# Refining an antibody Fv against a Pseudomonas Rap1a/Tai family immunity protein

The target, a Rap1a/Tai family immunity protein from Pseudomonas: MRSMRFAGGLVLASLCASAHGAFFSGHDLQQLLREIRQGRPLTAGQMQALGYVQGVYDANAGLLFCSQEGVDAGEVVQTVNAYLLTHLQMLDQPASVGLTAAFIARWPCRRQH

The starting heavy and light variable domains, each numbered sequentially: VH: EVQLVESGGGLVQPGGSLRLSCAASGFTNGLPDDSWVRQAPGKGLEWVSVIEFDGDINYADSVKGRFTISRHNSKNTLYLQMNSLRAEDTAVYYCARITNNEHVWGQGTTVTVSS VL: DIVMTQSPSFLSASVGDRVTITCRASQGIDDDLAWYQQKPGKAPKLLIYAASHLQSGVPSRFSGSGSGTEFTLTISSLQPEDFATYYCQQNDESPPWTFGQGTKLEIK

Co-folded model of the target and the binder:
């Protein structure tokens, strides 16, 4: 129905950023991740979704966000799921936008202990 | 392949506390749900608690408010804190890790609650 | 909680026999059922997941069937190493993920 989205940000490029040229929208990624059932093999789509999440994580860790050592795939997926549930505007964006925002919010580089 | 080893079992008096540990070794393939399952002497298997891959936690009614499950990501270790222990908590306690590709159980650790 | 009821609770059989164990759920659980084998002093071992799918490394003489509320584990030709206790467990969408009471299979 709609090929264009209203982004929550004020960036005009984000308003035109549909799933064109991206492997996943936030919606598609969220659906695939929520369908994963432990005790059953992953579907091909689910494997692609997990690989996509891990790829975005690895590409930006230490650059856009500052995670600690020992973060595992479960924690990464949980972070994404929690963020997308509370930021519905990301579902209409390329999945990488919502993922990057989720990781920055969870592991900000200025949080030191 | 993942291996699980429980520890921390022993003899404790009613009302006492114990903390069970489950150390995982090896690469975990997929997204893990980690559970505790117990078996009283001569009895069947009883599901006790889970911490799911996304951090969601649930308990059997028989242990709610007394037992606390936790998982430390950086040490690949699952815990069960057992407080206000009762005779009916006497069992072998197993940890289990269930992923999309793996079903792994530990060898069990024995908890005996006796005065 | 979903109550899982196995039958029979006890079964005596000979090597080479065909054995059937049933498991009934108190409400529909689709195909969210696992079968486990447990030998004395050992942890349970997964045999069947999703009602009918054989776990890797499990002999093909084991099979599972059913959906909804009625499920069956079948051993087509019993071997000496198959004498054990068998449990079903539902793993429907939400915990608690309850077990059946078990079926002890002994040598006749």
């Amino acid at each position: 129905m709609r090929s264009m989205r209203f982004a929550g940000g004020l960036v005009l490029a984000s308003l035109c950023a549909s799933a064109h040229g991206a492997f996943f929208s936030g919606h598609d990624l969220q659906q695939l991740l929520r369908e994963i059932r432990q005790g059953r093999p992953l579907t091909a789509g689910q494997m692609q979704a997990l690989g996509y999440v891990q790829g975005v994580y690895d590409a930006n860790a230490g650059l856009l966000f500052c995670s600690q050592e020992g973060v595992d795939a479960g924690e990464v997926v949980q972070t994404v799921n929690a963020y997308l549930l509370t930021h519905l505007q990301m579902l209409d964006q390329p999945a990488s936008v919502g993922l990057t925002a989720a990781f920055i919010a969870r592991w900000p580089c200025r949080r030191q202990h | 392949e993942v291996q699980l080893v429980e520890s921390g079992g022993g003899l404790v008096q009613p009302g006492g506390s114990l903390r069970l540990s489950c150390a995982a070794s090896g690469f975990t393939n997929g997204l893990p749900d980690d559970s505790w399952v117990r078996q009283a002497p001569g009895k069947g298997l009883e599901w006790v608690s889970v911490i799911e891959f996304d951090g969601d936690i649930n308990y059997a009614d028989s242990v709610k408010g007394r037992f606390t499950i936790s998982r430390h990501n950086s040490k690949n270790t699952l815990y069960l804190q057992m407080n206000s222990l009762r005779a009916e908590d006497t069992a072998v306690y197993y940890c289990a890790r269930i992923t999309n590709n793996e079903h792994v159980w530990g060898q069990g650790t024995t908890v005996t609650v006796s005065s | 909680d979903i109550v899982m009821t196995q039958s029979p609770s006890f079964l005596s059989a000979s090597v080479g026999d065909r054995v059937t164990i049933t498991c009934r759920a108190s409400q529909g659980i689709d195909d969210d059922l696992a079968w486990y084998q447990q030998k004395p002093g050992k942890a349970p071992k997964l045999l069947i997941y999703a009602a009918s799918h054989l776990q890797s490394g499990v002999p093909s003489r084991f099979s599972g069937s059913g959906s909804g509320t009625e499920f069956t584990l079948t051993i087509s030709s019993l071997q000496p190493e198959d004498f054990a206790t068998y449990y079903c467990q539902q793993n429907d969408e939400s915990p608690p993920w309850t077990f059946g009471q078990g079926t002890k299979l002994e040598i006749k």

All structures and binding outcomes here are computed predictions, not laboratory measurements.

## Step 1: heavy Asp33Ser/light Asp32Glu

The starting design is our first reference. Its heavy Asp33, in CDR-H1, rests against target Gln38, and its light Asp32, in CDR-L1, forms salt bridges with target Arg37 and Arg40.

The variant is predicted to be strongly affinity-lowering. It has no reliable pose, so its contacts are unknown. Glutamate keeps the charge but reaches farther, which may misplace it between the arginines; the shorter serine could equally be responsible.

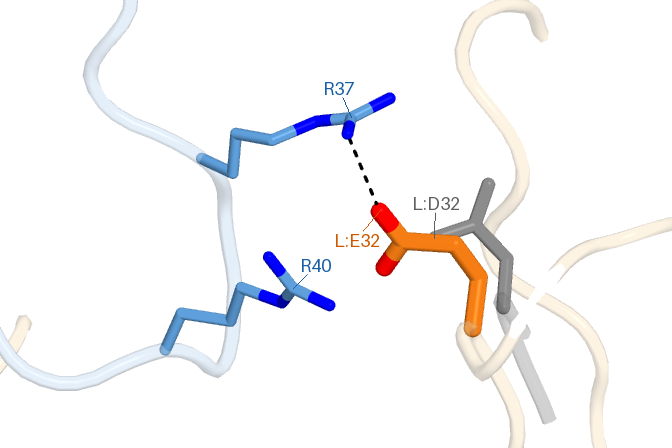
Light Asp32Glu near target Arg37 and Arg40, with the old side chain gray, the new one orange and target residues blue. Only one of the repeated predictions is pictured each time, with dashes for its possible hydrogen bonds; only those that persist from model to model count as bonds in the text.

## Step 2: heavy Leu31Gly/light Asp32Glu

Heavy Leu31, in CDR-H1, lies against target Leu50 and Ala73 and hydrogen-bonds through its backbone to target Gln38. Light Asp32 again starts from its arginine salt bridges.

The pair probably leaves the binder holding the target far less tightly. The complex is again uncertain. Glycine removes a hydrophobic side chain and loosens the loop, but light Asp32Glu, common to both steps so far, is also suspect.

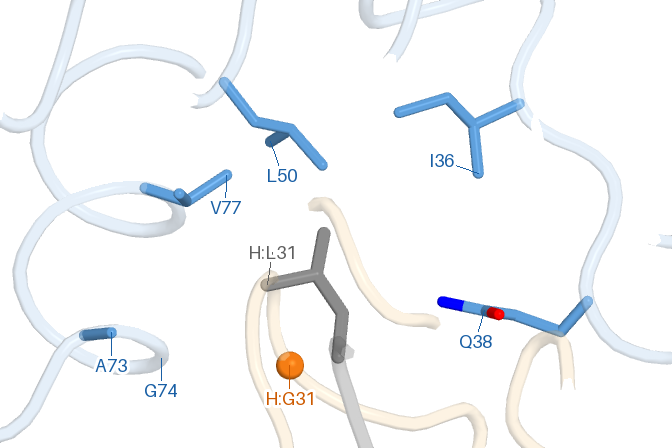
Heavy Leu31Gly with target Gln38, Leu50, Ala73 and Val77.

## Step 3: heavy Leu31Arg/Asp33Glu

Both original residues contact target Gln38, and the leucine also meets target Leu50 and Ala73.

This binder is predicted to underperform the reference by a wide margin. No dependable pose emerges. A charged arginine plausibly suits the leucine's nonpolar surroundings poorly, and glutamate may crowd target Gln38.

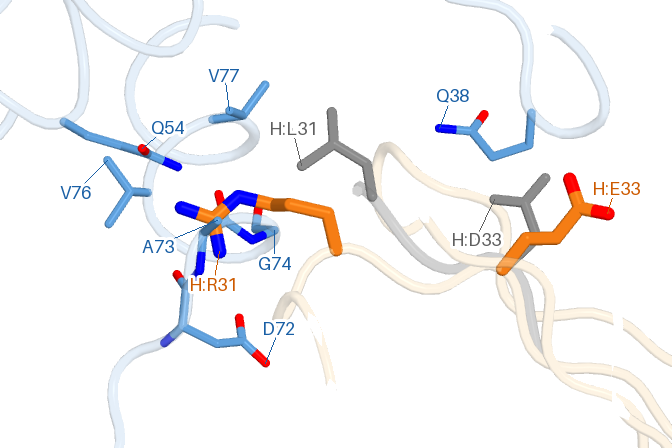
Heavy Leu31Arg/Asp33Glu laid onto the earlier design's pose, with target Gln38, Ala73 and Val77.

## Step 4: heavy Thr99Ile/light Asp92Arg

Heavy Thr99, in CDR-H3, shares a backbone hydrogen bond with target Gly39. Light Asp92, in CDR-L3, only grazes target Arg37.

In terms of predicted binding, this is a large setback. The binder cannot be placed with confidence. Putting a positive charge near target Arg37 may cause repulsion, though the bulkier isoleucine could also disturb its loop.

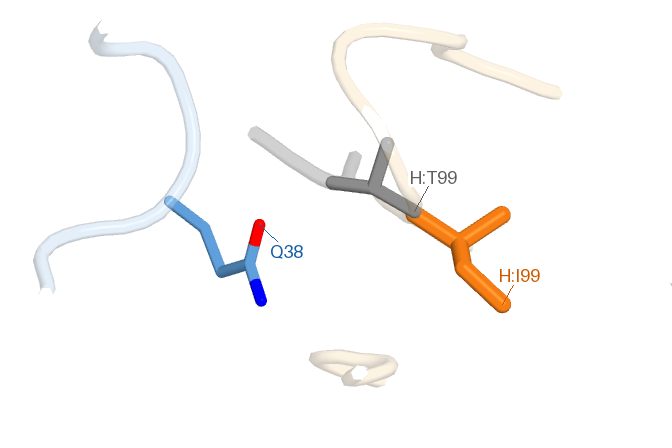
Heavy Thr99Ile near target Gln38.

## Step 5: heavy Asp33Leu/Gly55Ala

Heavy Asp33 sits against target Gln38, while heavy Gly55, in CDR-H2, has no consistent partner.

The variant is classed as sharply affinity-lowering in the prediction, and its pose is unresolved. Leucine may be a poor neighbor for the polar glutamine, or the loop may need a backbone shape that favors glycine. The starting design remains the reference.

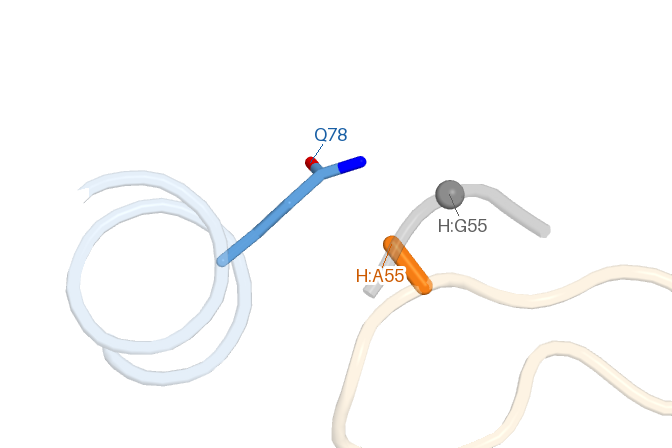
Heavy Gly55Ala near target Gln78.

## Step 6: heavy Asp56Arg/light Ala50Pro

Heavy Asp56, in CDR-H2, makes no lasting target contact. Light Ala50, in CDR-L2, just brushes target Arg40.

These replacements probably tighten binding, and both enter the reference. Light Pro50 packs against target Arg40, while heavy Arg56 only skims target Arg34 and Asn81.

The interface also shifts. Heavy Gly30 gains a backbone hydrogen bond with target Gly74, heavy Phe53 reaches target Ile36, and heavy Asp54 trades packing on target Gln78 for a backbone hydrogen bond to target Asn81. Heavy Asn100 loses its bond to target Arg37, and light Tyr49 leaves target Pro41. The proline ring may offer the arginine a firmer surface, but neither replacement is tested alone.

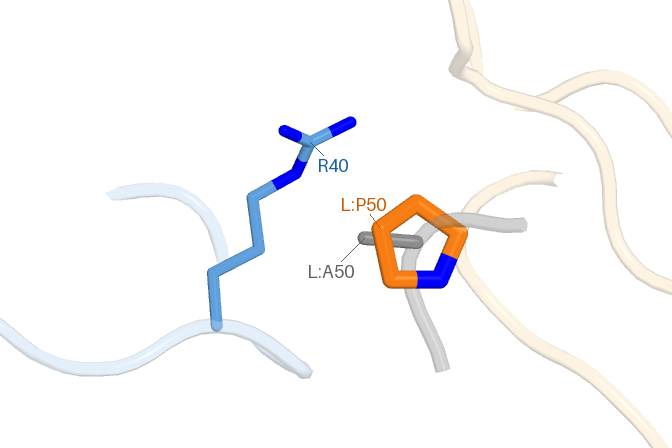
Light Ala50Pro beside target Arg40.

## Step 7: heavy Pro32Phe/Phe53Trp/Asn100Phe

Heavy Pro32 lightly touches target Gln38, and heavy Phe53 lies on target Ile36 and Val77. Heavy Asn100 hydrogen-bonds to target Gln38 and the backbone of target Arg40, and rests on target Leu42.

The resulting binder is expected to underperform the reference. Heavy Trp53 extends its packing to target Gln38 and Leu50, and heavy Phe32 adds little. Heavy Phe100 keeps a backbone bond to target Gln38 but cannot make side-chain hydrogen bonds. Heavy Leu31 loses its own bond to that glutamine and its contact with target Val77, although heavy Lys75 gains a salt bridge with target Asp72. The added bulk seems to cost more in polar contacts than it returns.

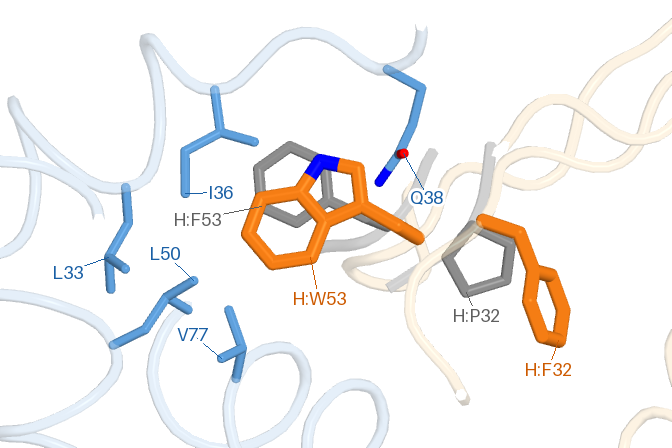
Heavy Phe53Trp/Pro32Phe with target Ile36, Gln38, Leu50 and Val77.

## Step 8: light Pro50Ala/Asn91Phe

Light Pro50 rests on target Arg40, and light Asn91, in CDR-L3, hydrogen-bonds through its backbone to target Arg37.

For predicted binding, this is a move backward. The alanine hardly reaches target Arg40, and the phenylalanine finds no steady partner. Heavy Asp54 and Asn100 lose backbone bonds to target Asn81 and Gln38, respectively, and light Tyr49 slips off target Gly39. Loosening the hold on both arginines may unsettle the wider interface.

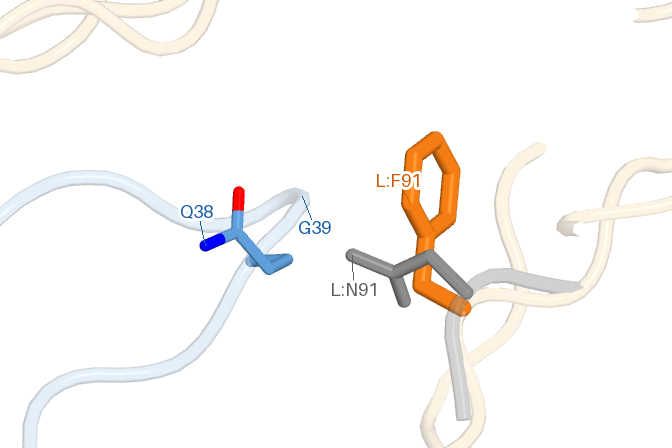
Light Asn91Phe with target Gln38 and Gly39, the old binder laid onto the new pose.

## Step 9: heavy Pro32Ser/Ile98Thr

Heavy Pro32 is at the edge of target Gln38, and heavy Ile98, in CDR-H3, presses against it.

The variant is predicted to be affinity-enhancing and becomes the reference. Both new residues keep much the same contacts, and heavy Gly30 loses its bond with target Gly74, so the contacts do not explain the gain. Small polar side chains may simply sit more comfortably beside a glutamine.

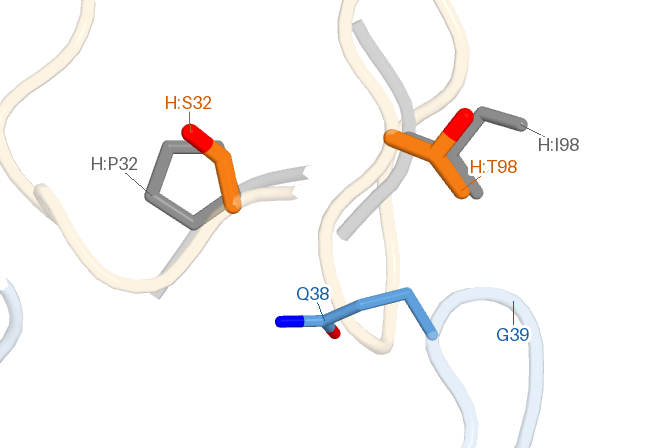
Heavy Ile98Thr/Pro32Ser near target Gln38 and Gly39.

## Step 10: heavy Asn29Asp/light Glu93Asp

Heavy Asn29, in CDR-H1, is in marginal contact with target Asp72, as is light Glu93, in CDR-L3, with target Arg37.

The binder probably holds the target about as tightly as before, so neither replacement is kept. Light Asp93 forms a salt bridge with target Arg37, while heavy Asp29 has no stable contact. Either the bridge adds little or the other replacement offsets it.

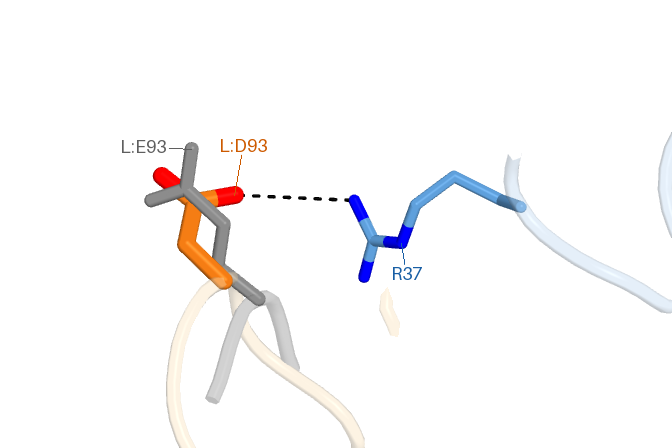
Light Glu93Asp beside target Arg37.

## Step 11: heavy Leu31Phe/Thr98Lys

Heavy Leu31 now lies on target Leu50 and Val77, with a backbone bond to target Gln38. Heavy Thr98 sits against the same glutamine.

In the prediction, this binder falls short of the reference. Heavy Phe31 keeps the leucine's contacts and adds target Ile36 and Gly74, and heavy Lys98 reaches target Gly39 as well. Broader contact therefore does not account for the result. The ring may crowd its site, or the lysine may be unwelcome near an arginine-rich loop.

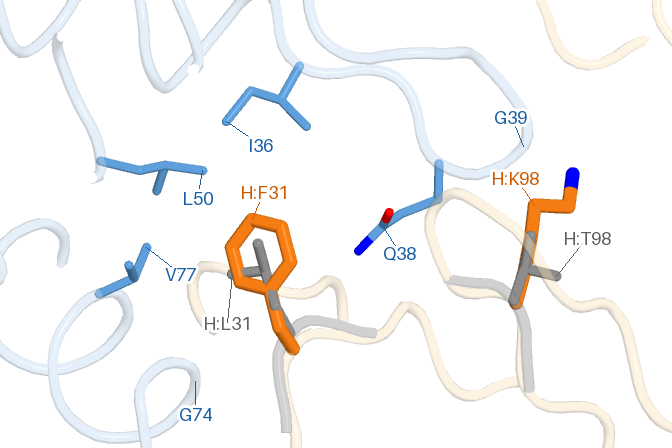
Heavy Leu31Phe/Thr98Lys with target Ile36, Gln38, Gly39, Leu50 and Val77.

## Step 12: heavy Asn29Asp/Thr99Gly

Heavy Asn29 grazes target Asp72, and heavy Thr99 has its backbone bond with target Gly39.

In terms of modelled binding, this is an improvement, and both replacements are carried forward. Heavy Asp29 makes backbone hydrogen bonds with target Ala73 and Gly74, in a helix. Heavy Gly99 gives up the old bond and only brushes target Gln38 and Gly39. The same aspartate made no such bonds in step 10, so the flexible glycine may let the binder settle differently.

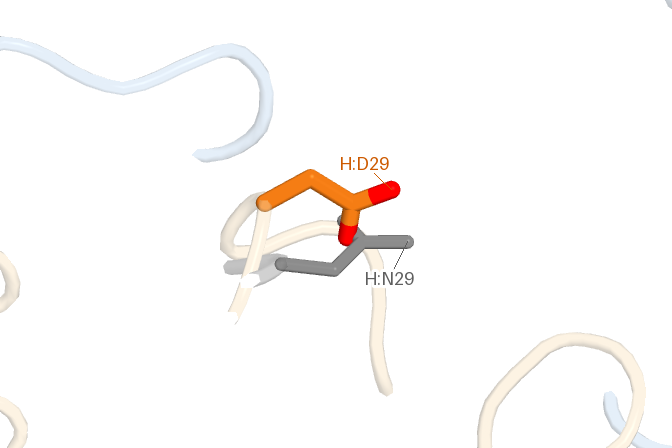
Heavy Asn29Asp, with no target residue close enough to be drawn.

## Step 13: heavy Asp29Phe/Leu31Ile/Asp54Ser

Heavy Asp29 bonds with the backbone of target Ala73 and Gly74, and heavy Leu31 now covers those residues and target Val77. Heavy Asp54 rests on target Asn81 and bonds to it through its backbone.

The variant is computed to be strongly affinity-lowering. Heavy Phe29 loses steady contact, heavy Ile31 shifts to target Leu50 and Ala73, and heavy Ser54 merely skims target Gln78. Heavy Gly99 gains a backbone bond with target Gly39 and heavy Asn100 meets target Leu42, but these apparently cannot repay the lost grip along the helix.

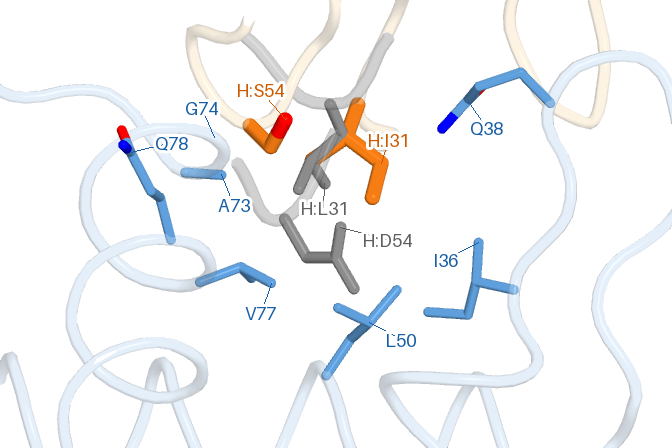
Heavy Leu31Ile/Asp54Ser with target Leu50, Ala73, Gly74, Val77 and Gln78.

## Step 14: heavy Phe53Tyr/light Glu93Asp/Ser94Asn

Heavy Phe53 lies on target Ile36 and Val77. Light Glu93 scarcely touches target Arg37, and light Ser94 has no regular partner.

Together these probably make the binder hold the target more tightly, and all three join the reference. Heavy Tyr53 keeps its packing, adds target Gln38 and hydrogen-bonds to the backbone of target Leu33. Light Asp93 bridges to target Arg37, while light Asn94 makes no steady contact. Since that bridge brought no net gain in step 10, the tyrosine hydroxyl is a plausible, though unproven, contributor.

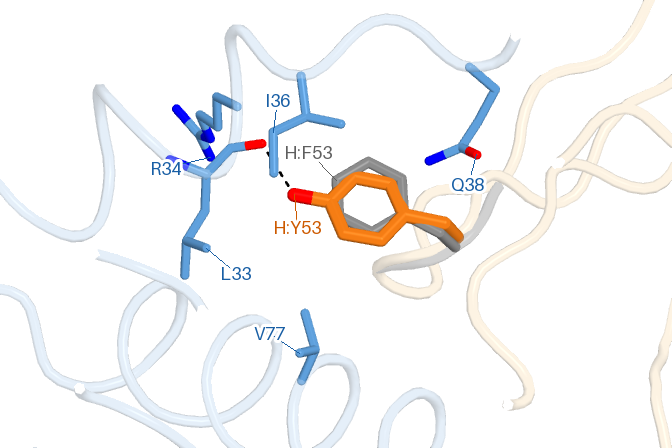
Heavy Phe53Tyr with target Leu33, Ile36, Gln38 and Val77.

## Step 15: heavy Asp29Gly/light Asp93Arg

Heavy Asp29 holds the backbone of target Ala73 and Gly74, and light Asp93 pairs with target Arg37.

This binder is predicted to trail far behind the reference. Heavy Gly29 loses the backbone bonds, and heavy Leu31 moves off target Gly74 and onto target Leu50. Light Arg93 only grazes target Arg34, Glu35 and Arg37. Likely causes are a looser CDR-H1 and the exchange of a salt bridge for like charges.

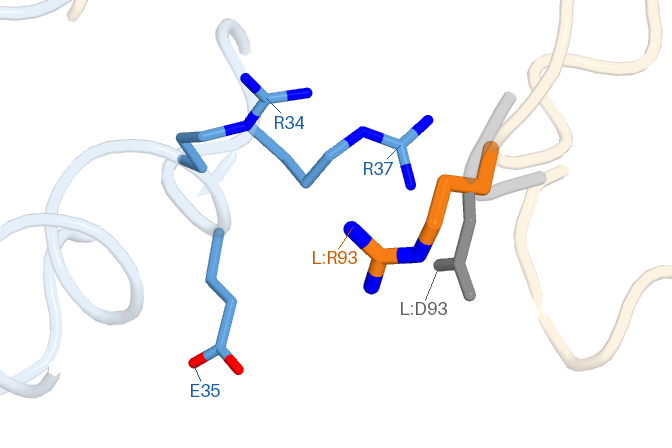
Light Asp93Arg near target Arg34, Glu35 and Arg37.

## What this target wants from a binder

The best design comes from step 14, with a confidently modelled interface and far better predicted binding than the start. It carries heavy Asn29Asp/Pro32Ser/Phe53Tyr/Asp56Arg/Ile98Thr/Thr99Gly and light Ala50Pro/Glu93Asp/Ser94Asn.

Its sequence: VH: EVQLVESGGGLVQPGGSLRLSCAASGFTDGLSDDSWVRQAPGKGLEWVSVIEYDGRINYADSVKGRFTISRHNSKNTLYLQMNSLRAEDTAVYYCARTGNNEHVWGQGTTVTVSS VL: DIVMTQSPSFLSASVGDRVTITCRASQGIDDDLAWYQQKPGKAPKLLIYPASHLQSGVPSRFSGSGSGTEFTLTISSLQPEDFATYYCQQNDDNPPWTFGQGTKLEIK

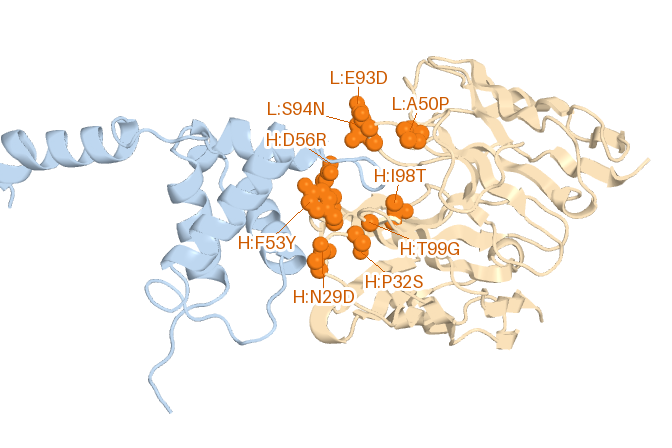
The final complex, with the target pale blue, the binder pale orange and side chains that differ from the start as orange spheres.

At the target's loop arginines, the predictions favor short acidic side chains. Light Asp31 pairs with target Arg40, light Asp93 with target Arg37, and light Asp32 with both. Light Pro50 and framework Tyr49 pack on target Arg40, and the backbone of light Asn91 bonds to target Arg37.

Around target Gln38, they favor small polar residues: heavy Ser32, Asp33 and Thr98. On the nonpolar surface formed by target Ile36, Ala73 and Val77, they favor heavy Leu31 and Tyr53, the tyrosine also bonding to the backbone of target Leu33. Heavy Asp29 and Asp54 hold the target helix through backbone bonds at Ala73, Gly74 and Asn81.

The predictions disfavor positive charge at light positions 92 and 93, larger rings at heavy positions 31 and 53, and replacing heavy Asp33 or light Asp32. Heavy Arg56 is retained, but its closeness to the like charge of target Arg34 makes it a doubtful feature to copy. Because every step combines replacements, each single-position preference remains an inference.